A nanobody against a Streptomyces winged helix-turn-helix protein

The surface covered by the nanobody ran from a short strand and loop near the target's N-terminus, across neighboring helices, to its C-terminal tail. The target was a winged helix-turn-helix domain-containing protein from Streptomyces shenzhenensis, possibly one domain of it. All structures and binding changes described here came from computer prediction, with no laboratory measurement.

Target sequence: MTDGHRPAGRLALHPDTRAVTLDGRTVRLSRKEFQLLALFVAEPDTVHTAAELVRRVWHAPPLPEAGPAVDVEVARLRAKLGFPPFLHGRRGAGYRLDASALSEAGPADAEGADPE

Starting nanobody: QVQLQESGGGLVQAGGSLRLSCAASGGTFSSRAMGWFRQAPGKEREFVAASMGSPEFTYYADSVRGRFTISRDNAKNTVYLEMNSLKPEDTAVYYCAASVRPLYPLSRPESYAFWGQGTQVTVSS

A model of the two together, with the target as the first chain:
């Protein structure tokens, strides 16, 4: 699909610190915020329903009353990222991250390959 | 450089189980995404399962969901693929793969920089 297009240079995740680099700015996320973003990045261009997110991130049955917690956490995530245009969706409709937001092996990441 | 070595492949009857292992050396393991892919003769390499190191999420191809389980042991730098309820169509060479860093998506081969040599799994009826 996205043939030779690796994510283009905007968003990178750092799991060890729960930090995100977005256009050169580093943002630290809560555990839940990071888990949501990591899932969105792992499966971009896909709408993730609140029910799916409750199941996969909260590891809970997708009961109707669980959806508002997802919406709150996504809102916090959006605010911390500065309301990025590549993270779409709203309550009731689910959430999606555009693959175009992902970096194409940024220079630091490429040079950061494990040393021999 | 990260080096990967798969093991645990073999011949098994349909309905049987196998557990594949992939030992990583030459680098830090715990933060890497690790994936399993497979390739049958004449077909392109296809995604099977992946485990993101931190946070630890697992992802499965629809064809194996519910039958295969990926897990990892960061202390041993090893990722596992437990395969249950095996079917003849699971016959393939299985490859372990590791990301350079948290590059996504996990189901795409281009997200992985390091690959093992593969281990043959053959499921007979």
């Amino acid at each position: 699909m996205t043939d030779g297009h690796r994510p283009a240079g905007r968003l990178a995740l750092h799991p060890d610190t729960r930090a995100v680099t977005l256009d050169g700015r580093t943002v630290r996320l809560s555990r839940k915020e990071f888990q949501l973003l990591a899932l969105f990045v792992a499966e971009p261009d896909t709408v993730h329903t609140a029910a799916e997110l409750v199941r996969r991130v909260w590891h809970a049955p997708p009961l109707p009353e669980a959806g508002p917690a997802v919406d709150v956490e996504v809102a916090r995530l959006r605010a911390k990222l500065g309301f990025p245009p590549f993270l779409h969706g709203r309550r009731g409709a689910g959430y999606r991250l555009d693959a175009s937001a992902l970096s194409e092996a940024g220079p630091a990441d490429a040079e950061g390959a494990d040393p021999e | 450089q990260v080096q990967l070595q798969e093991s645990g492949g073999g011949l098994v009857q349909a309905g049987g189980s196998l557990r594949l292992s992939c030992a990583a050396s030459g680098g830090t393991f715990s933060s890497r995404a690790m994936g399993w892919f497979r390739q049958a003769p004449g077909k392109e390499r296809e995604f099977v399962a992946a485990s993101m190191g931190s946070p630890e999420f697992t992802y499965y191809a629809d064809s194996v969901r519910g039958r295969f389980t990926i897990s990892r042991d960061n202390a041993k730098n090893t990722v596992y693929l437990e395969m249950n309820s095996l079917k003849p169509e699971d016959t393939a060479v299985y490859y372990c793969a590791a990301s350079v860093r948290p590059l996504y998506p996990l189901s795409r081969p281009e997200s992985y920089a390091f690959w093992g040599q593969g281990t043959q799994v053959t499921v007979s009826s």

Residues were numbered sequentially along each chain, without an antibody scheme. Every swap was made in the binder, and each variant was compared with the baseline, the best design up to that point. The first baseline was the starting nanobody, which the model could not place reliably on the target.

Ser31Phe in CDR1 and Pro102Ala in CDR3 were together computed to be unfavorable. One added an aromatic ring and the other freed the backbone, but with placement uncertain before and after, contacts offered no explanation.

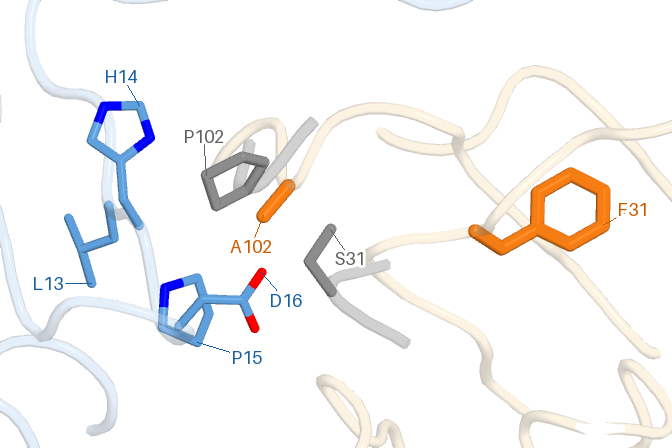
Pro102Ala and Ser31Phe are shown with target Leu13, His14, Pro15 and Asp16, with old side chains gray, new ones orange and target residues blue. In every panel, a dashed line is a polar contact in that particular model; the text goes by what most predictions agree on, which may be fewer bonds.

Tyr59Asp in CDR2, with Pro105Arg and Leu106Met in CDR3, came out behind in the prediction. This variant introduced charges in both loops and still had no dependable binding position.

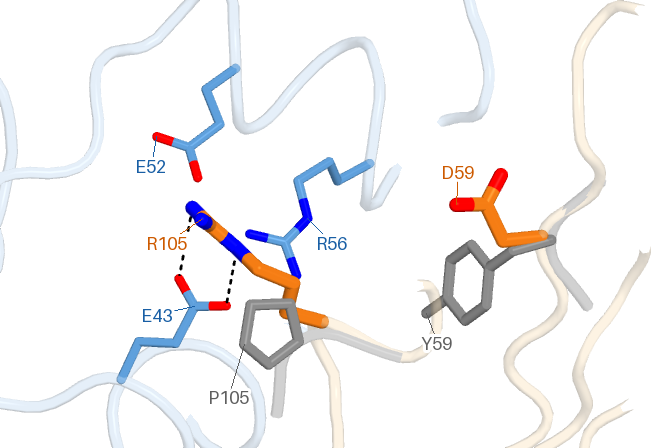
Pro105Arg and Tyr59Asp are shown with target Glu43, Glu52 and Arg56, the old binder overlaid on the new pose.

Leu103Glu and Tyr112Thr, both in CDR3, were predicted to impair binding. Two hydrophobic side chains became more polar, but the complex remained too uncertain to interpret.

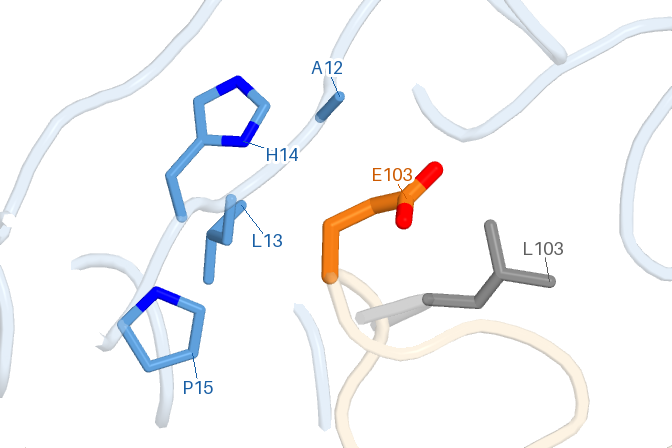
Leu103Glu is shown with target Ala12 through Pro15, the old binder overlaid on the new pose.

With Met52Leu and Glu56Asp in CDR2 and Pro102Lys in CDR3, the modelled interface improved greatly, and this variant became the baseline. A defined complex emerged in which the binder's Lys102 lay against target His14 and formed a salt bridge with target Asp109. The binder's Leu52 grazed target Pro15 and Ala38, while its Asp56 found no consistent partner. Lysine's long, positive side chain plausibly suited the acidic tail, although the swaps were not tested separately.

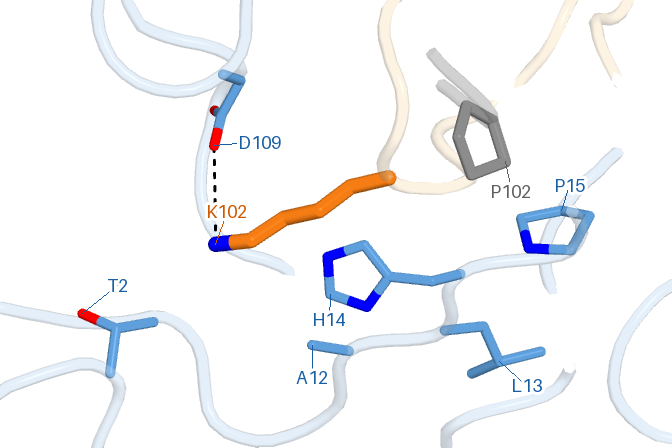
Pro102Lys is shown with target Ala12 through Pro15 and Asp109.

Arg32Trp in CDR1 and Val100Phe in CDR3 proved far inferior by the score, and the binder could no longer be placed reliably. Its Arg32 had formed a salt bridge with target Glu111, and its Val100 had rested on target Asp109 and Ala110. Lost charge pairing or added bulk could each have been responsible.

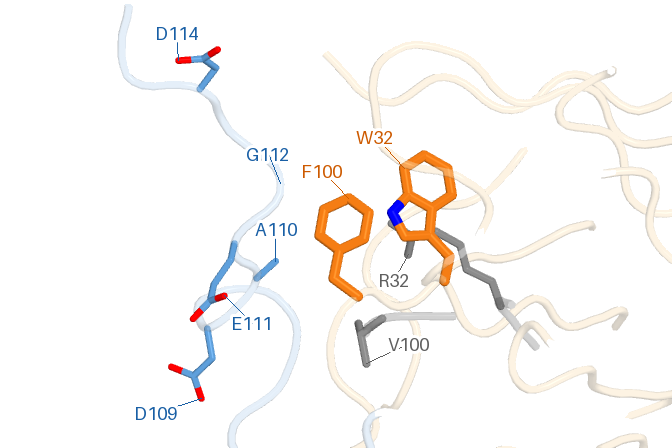
Val100Phe and Arg32Trp are shown with target Asp109 through Gly112 and Asp114.

Phe57Leu in CDR2 and Leu106Thr in CDR3 were computed to be strongly unfavorable, leaving the complex ill defined. The binder's Phe57 had covered target Gln35, Leu39 and Val57, while its Leu106 had met target Ala42 through both packing and a backbone hydrogen bond. The smaller replacements may have covered this largely nonpolar surface less well.

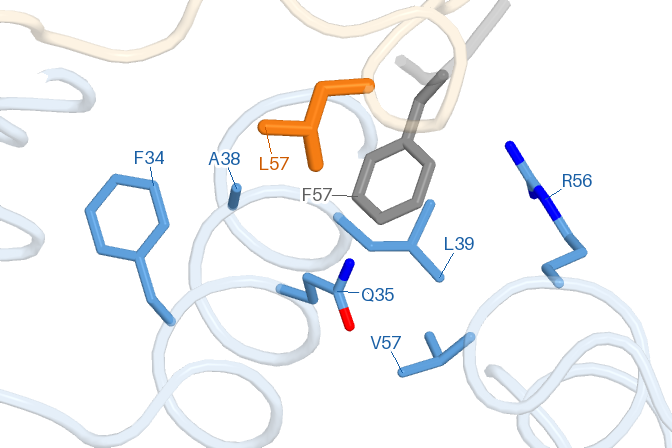
Phe57Leu is shown with target Gln35, Ala38, Leu39 and Val57.

Ser31Thr and Leu103Asn fell far behind in the prediction, again without a trustworthy placement. The binder's Ser31 had touched target Asp16. Its Leu103 had nestled among target Leu13, Pro15, Ala38 and Val41, with a backbone hydrogen bond to that Leu13. A polar amide was probably a poor match for this hydrophobic patch.

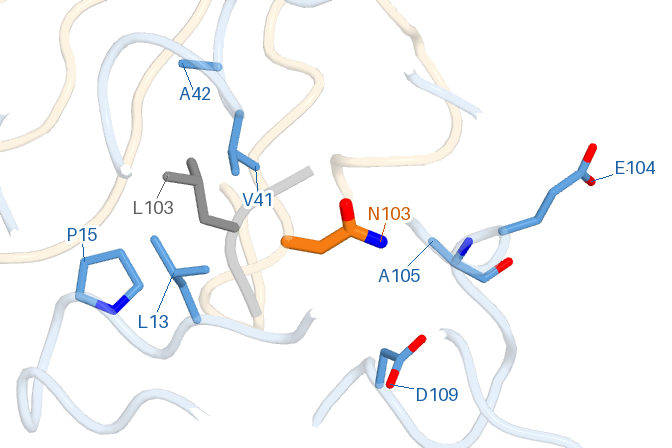
Leu103Asn is shown with target Leu13, Pro15, Val41 and Ala42, the variant overlaid on the earlier pose.

After Leu52Phe and Tyr59Phe in CDR2 and Arg108Pro in CDR3, the modelled interface deteriorated sharply. The binder's Phe52 packed against target Ala38 and Ala42, its Phe59 traded target Arg56 for Leu39, and its position 108 stayed disengaged. The binder also shifted, losing the salt bridges from its Arg101 to target Asp16 and its Lys102 to target Asp109. The new packing apparently did not make up for them.

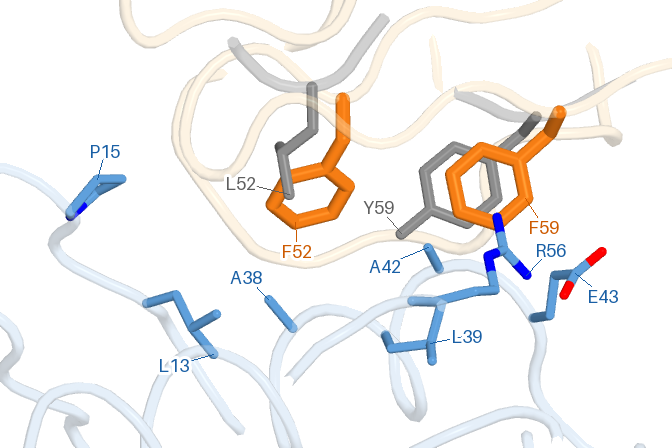
Tyr59Phe and Leu52Phe are shown with target Ala38, Leu39, Ala42, Glu43 and Arg56.

Pro55Ile in CDR2, with Lys102Pro and Leu103Ile, was predicted to impair binding severely. The binder's Pro55 had sat on target Phe34, Gln35 and Ala38. In the shifted complex, isoleucine exchanged target Ala38 for Pro15 and gained a backbone hydrogen bond to target Gln35. The binder's restored Pro102 could not form the bridge to target Asp109, and its Ile103 retained only target Pro15, suggesting a loosened CDR3.

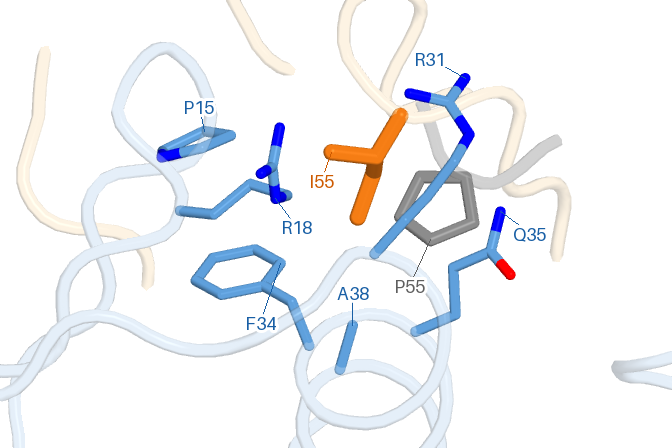
Pro55Ile is shown with target Pro15, Phe34, Gln35 and Ala38.

The combination of Pro55Ile, Arg101Tyr and Leu103Ile was much inferior by the score. The binder's Ile55 now met target Arg18 and Phe34. Its Tyr101 only brushed target Leu13 through Pro15, giving up arginine's bridges to target Asp16 and Glu111. Its Ile103 kept the backbone bond but left target Ala38 and Val41 for Phe34, perhaps because branching near the backbone changed its fit.

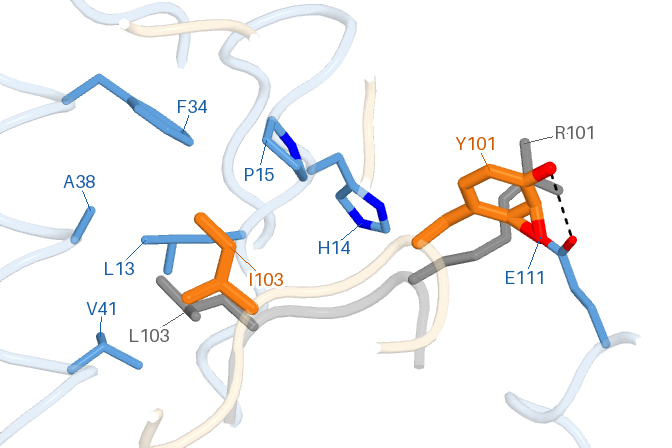
Arg101Tyr and Leu103Ile are shown with target Leu13, Pro15, Phe34, Ala38, Val41 and Glu111.

Pro55Tyr with Lys102Asn came out far behind in the prediction. The binder's Tyr55 left proline's helical site and merely skimmed target Arg31, while its shorter, neutral Asn102 held neither target His14 nor Asp109. The binder moved, and its Thr58 lost a backbone hydrogen bond to target Arg56.

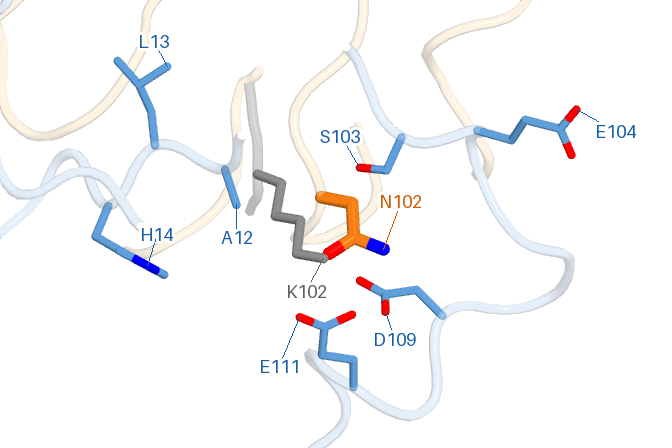
Lys102Asn is shown with target His14, Ser103, Glu104 and Asp109.

Ser31Phe, Thr58Val and Pro105Gly were computed to be highly unfavorable, with no reliable complex remaining. The binder's Pro105 had rested against target Pro44 and Leu102, and glycine would offer less surface and less rigidity. The swaps at binder positions 31 and 58, formerly beside target Asp16 and Arg56, may also have contributed.

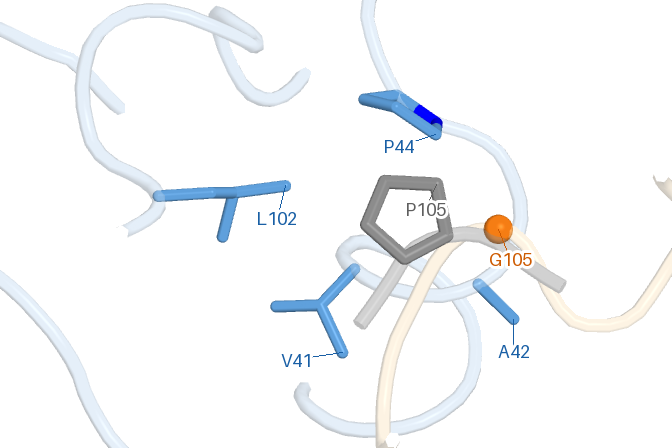
Pro105Gly is shown with target Val41, Ala42, Pro44 and Leu102.

With Ser31Arg, Val100Trp and Pro105Trp, the modelled interface deteriorated badly. The binder's Arg31 touched target Asp16 without forming a salt bridge, and its Trp100 kept target Ala110 but lost Asp109. Its Trp105 preserved proline's contacts and added a hydrogen bond to the backbone of target Ser103. The bulkier residues may have displaced the binder, whose CDR2 lost contact with target Val57 and its hydrogen bond to target Arg56.

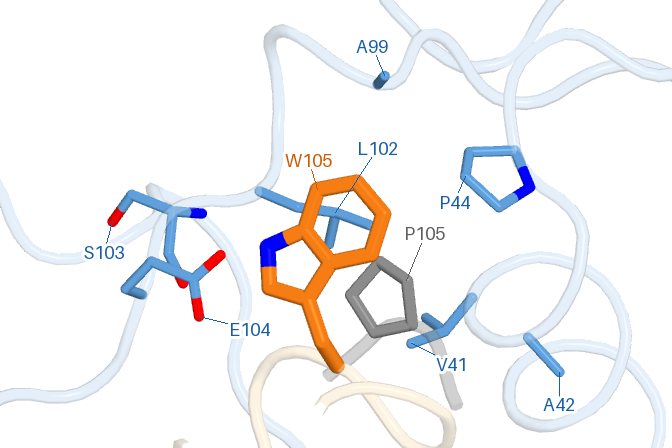
Pro105Trp is shown with target Pro44, Leu102 and Ser103.

Arg101Ser and Phe114His, both in CDR3, were predicted to weaken binding greatly. Neither new residue engaged the target steadily. The arginine bridges to target Asp16 and Glu111 disappeared, as did phenylalanine's contact with that glutamate and the bridge from the binder's Lys102 to target Asp109. The charge pairs seemed to depend on one another.

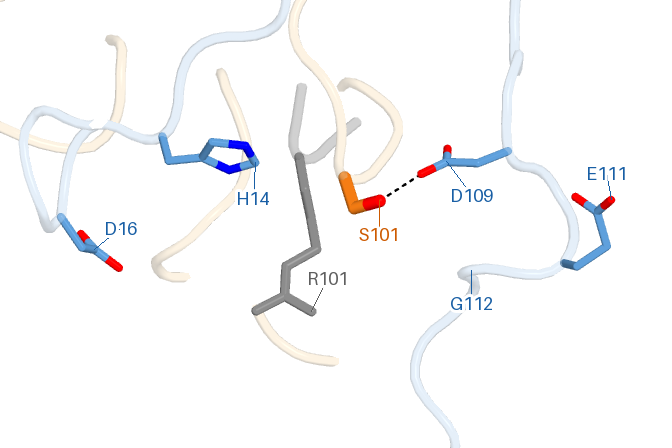
Arg101Ser is shown with target Asp16, Asp109 and Glu111.

Thr28Tyr in CDR1, with Tyr104Val and Ala113Glu in CDR3, was far inferior by the score, and the binder adopted a different pose. Its Tyr104 had hydrogen-bonded to target Ser103 and Asp109, whereas valine just grazed target Val41. Its Tyr28 lost a backbone bond to target Glu116, and its Glu113 lost alanine's contact with target Ala110. Glutamate may have been repelled by the acidic tail.

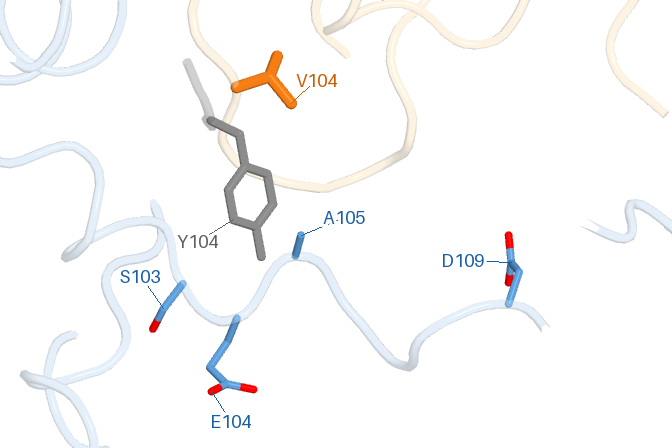
Tyr104Val is shown with target Ser103, Glu104, Ala105 and Asp109.

Tyr59Lys and Tyr104Leu were predicted to improve binding, and this variant became the baseline. The binder's Tyr59 had lain against target Ala42, Glu43 and Arg56, while lysine kept only the glutamate and formed a salt bridge with it. The binder's Leu104 gave up tyrosine's hydrogen bonds for light contact with target Val41, Ala42, Ser103 and Ala105, so those bonds appeared dispensable in this combination. The binder's Phe57, Val100 and Arg101 gained contacts with target Ala38, Ala105 and Asp109, respectively. The new charge pair and this repacking could both have helped.

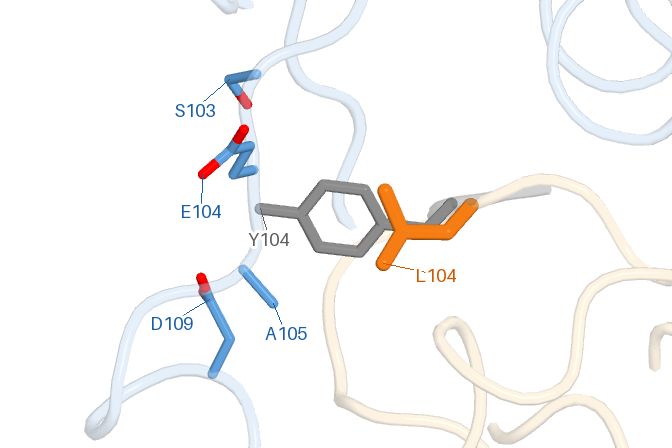
Tyr104Leu is shown with target Ser103, Glu104, Ala105 and Asp109.

That variant was the best overall, carrying Met52Leu, Glu56Asp, Tyr59Lys, Pro102Lys and Tyr104Leu. It came out far ahead of the starting nanobody in the prediction, with a confidently modelled interface.

Final nanobody: QVQLQESGGGLVQAGGSLRLSCAASGGTFSSRAMGWFRQAPGKEREFVAASLGSPDFTKYADSVRGRFTISRDNAKNTVYLEMNSLKPEDTAVYYCAASVRKLLPLSRPESYAFWGQGTQVTVSS

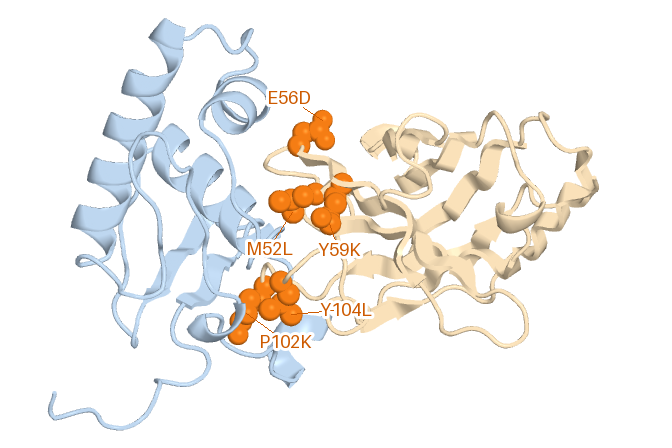
The whole final complex is shown with the target pale blue, the binder pale orange and side chains that differ from the start as orange spheres.

The predictions favored a binder with long, positive side chains facing the target's acids: Arg101 at target Asp16, Lys102 at target Asp109 and Lys59 at target Glu43. They also favored well-fitted nonpolar residues, with binder Leu103 in the patch formed by target Leu13, Pro15, Ala38 and Val41, and binder Pro55 and Phe57 on the helices. The binder's Val100 lay on the tail, its Pro105 against target Pro44 and Leu102, and its Leu106 on target Ala42. Backbone hydrogen bonds to target Leu13, Ala42, Arg56 and Asp109 completed the interface.

Because swaps always came in groups, individual preferences remained inferences. On that evidence, the predictions argued against neutral residues at binder positions 101 and 102, polar residues or isoleucine at 103, large aromatics at 55, 100 and 105, and added negative charge beside the target's tail.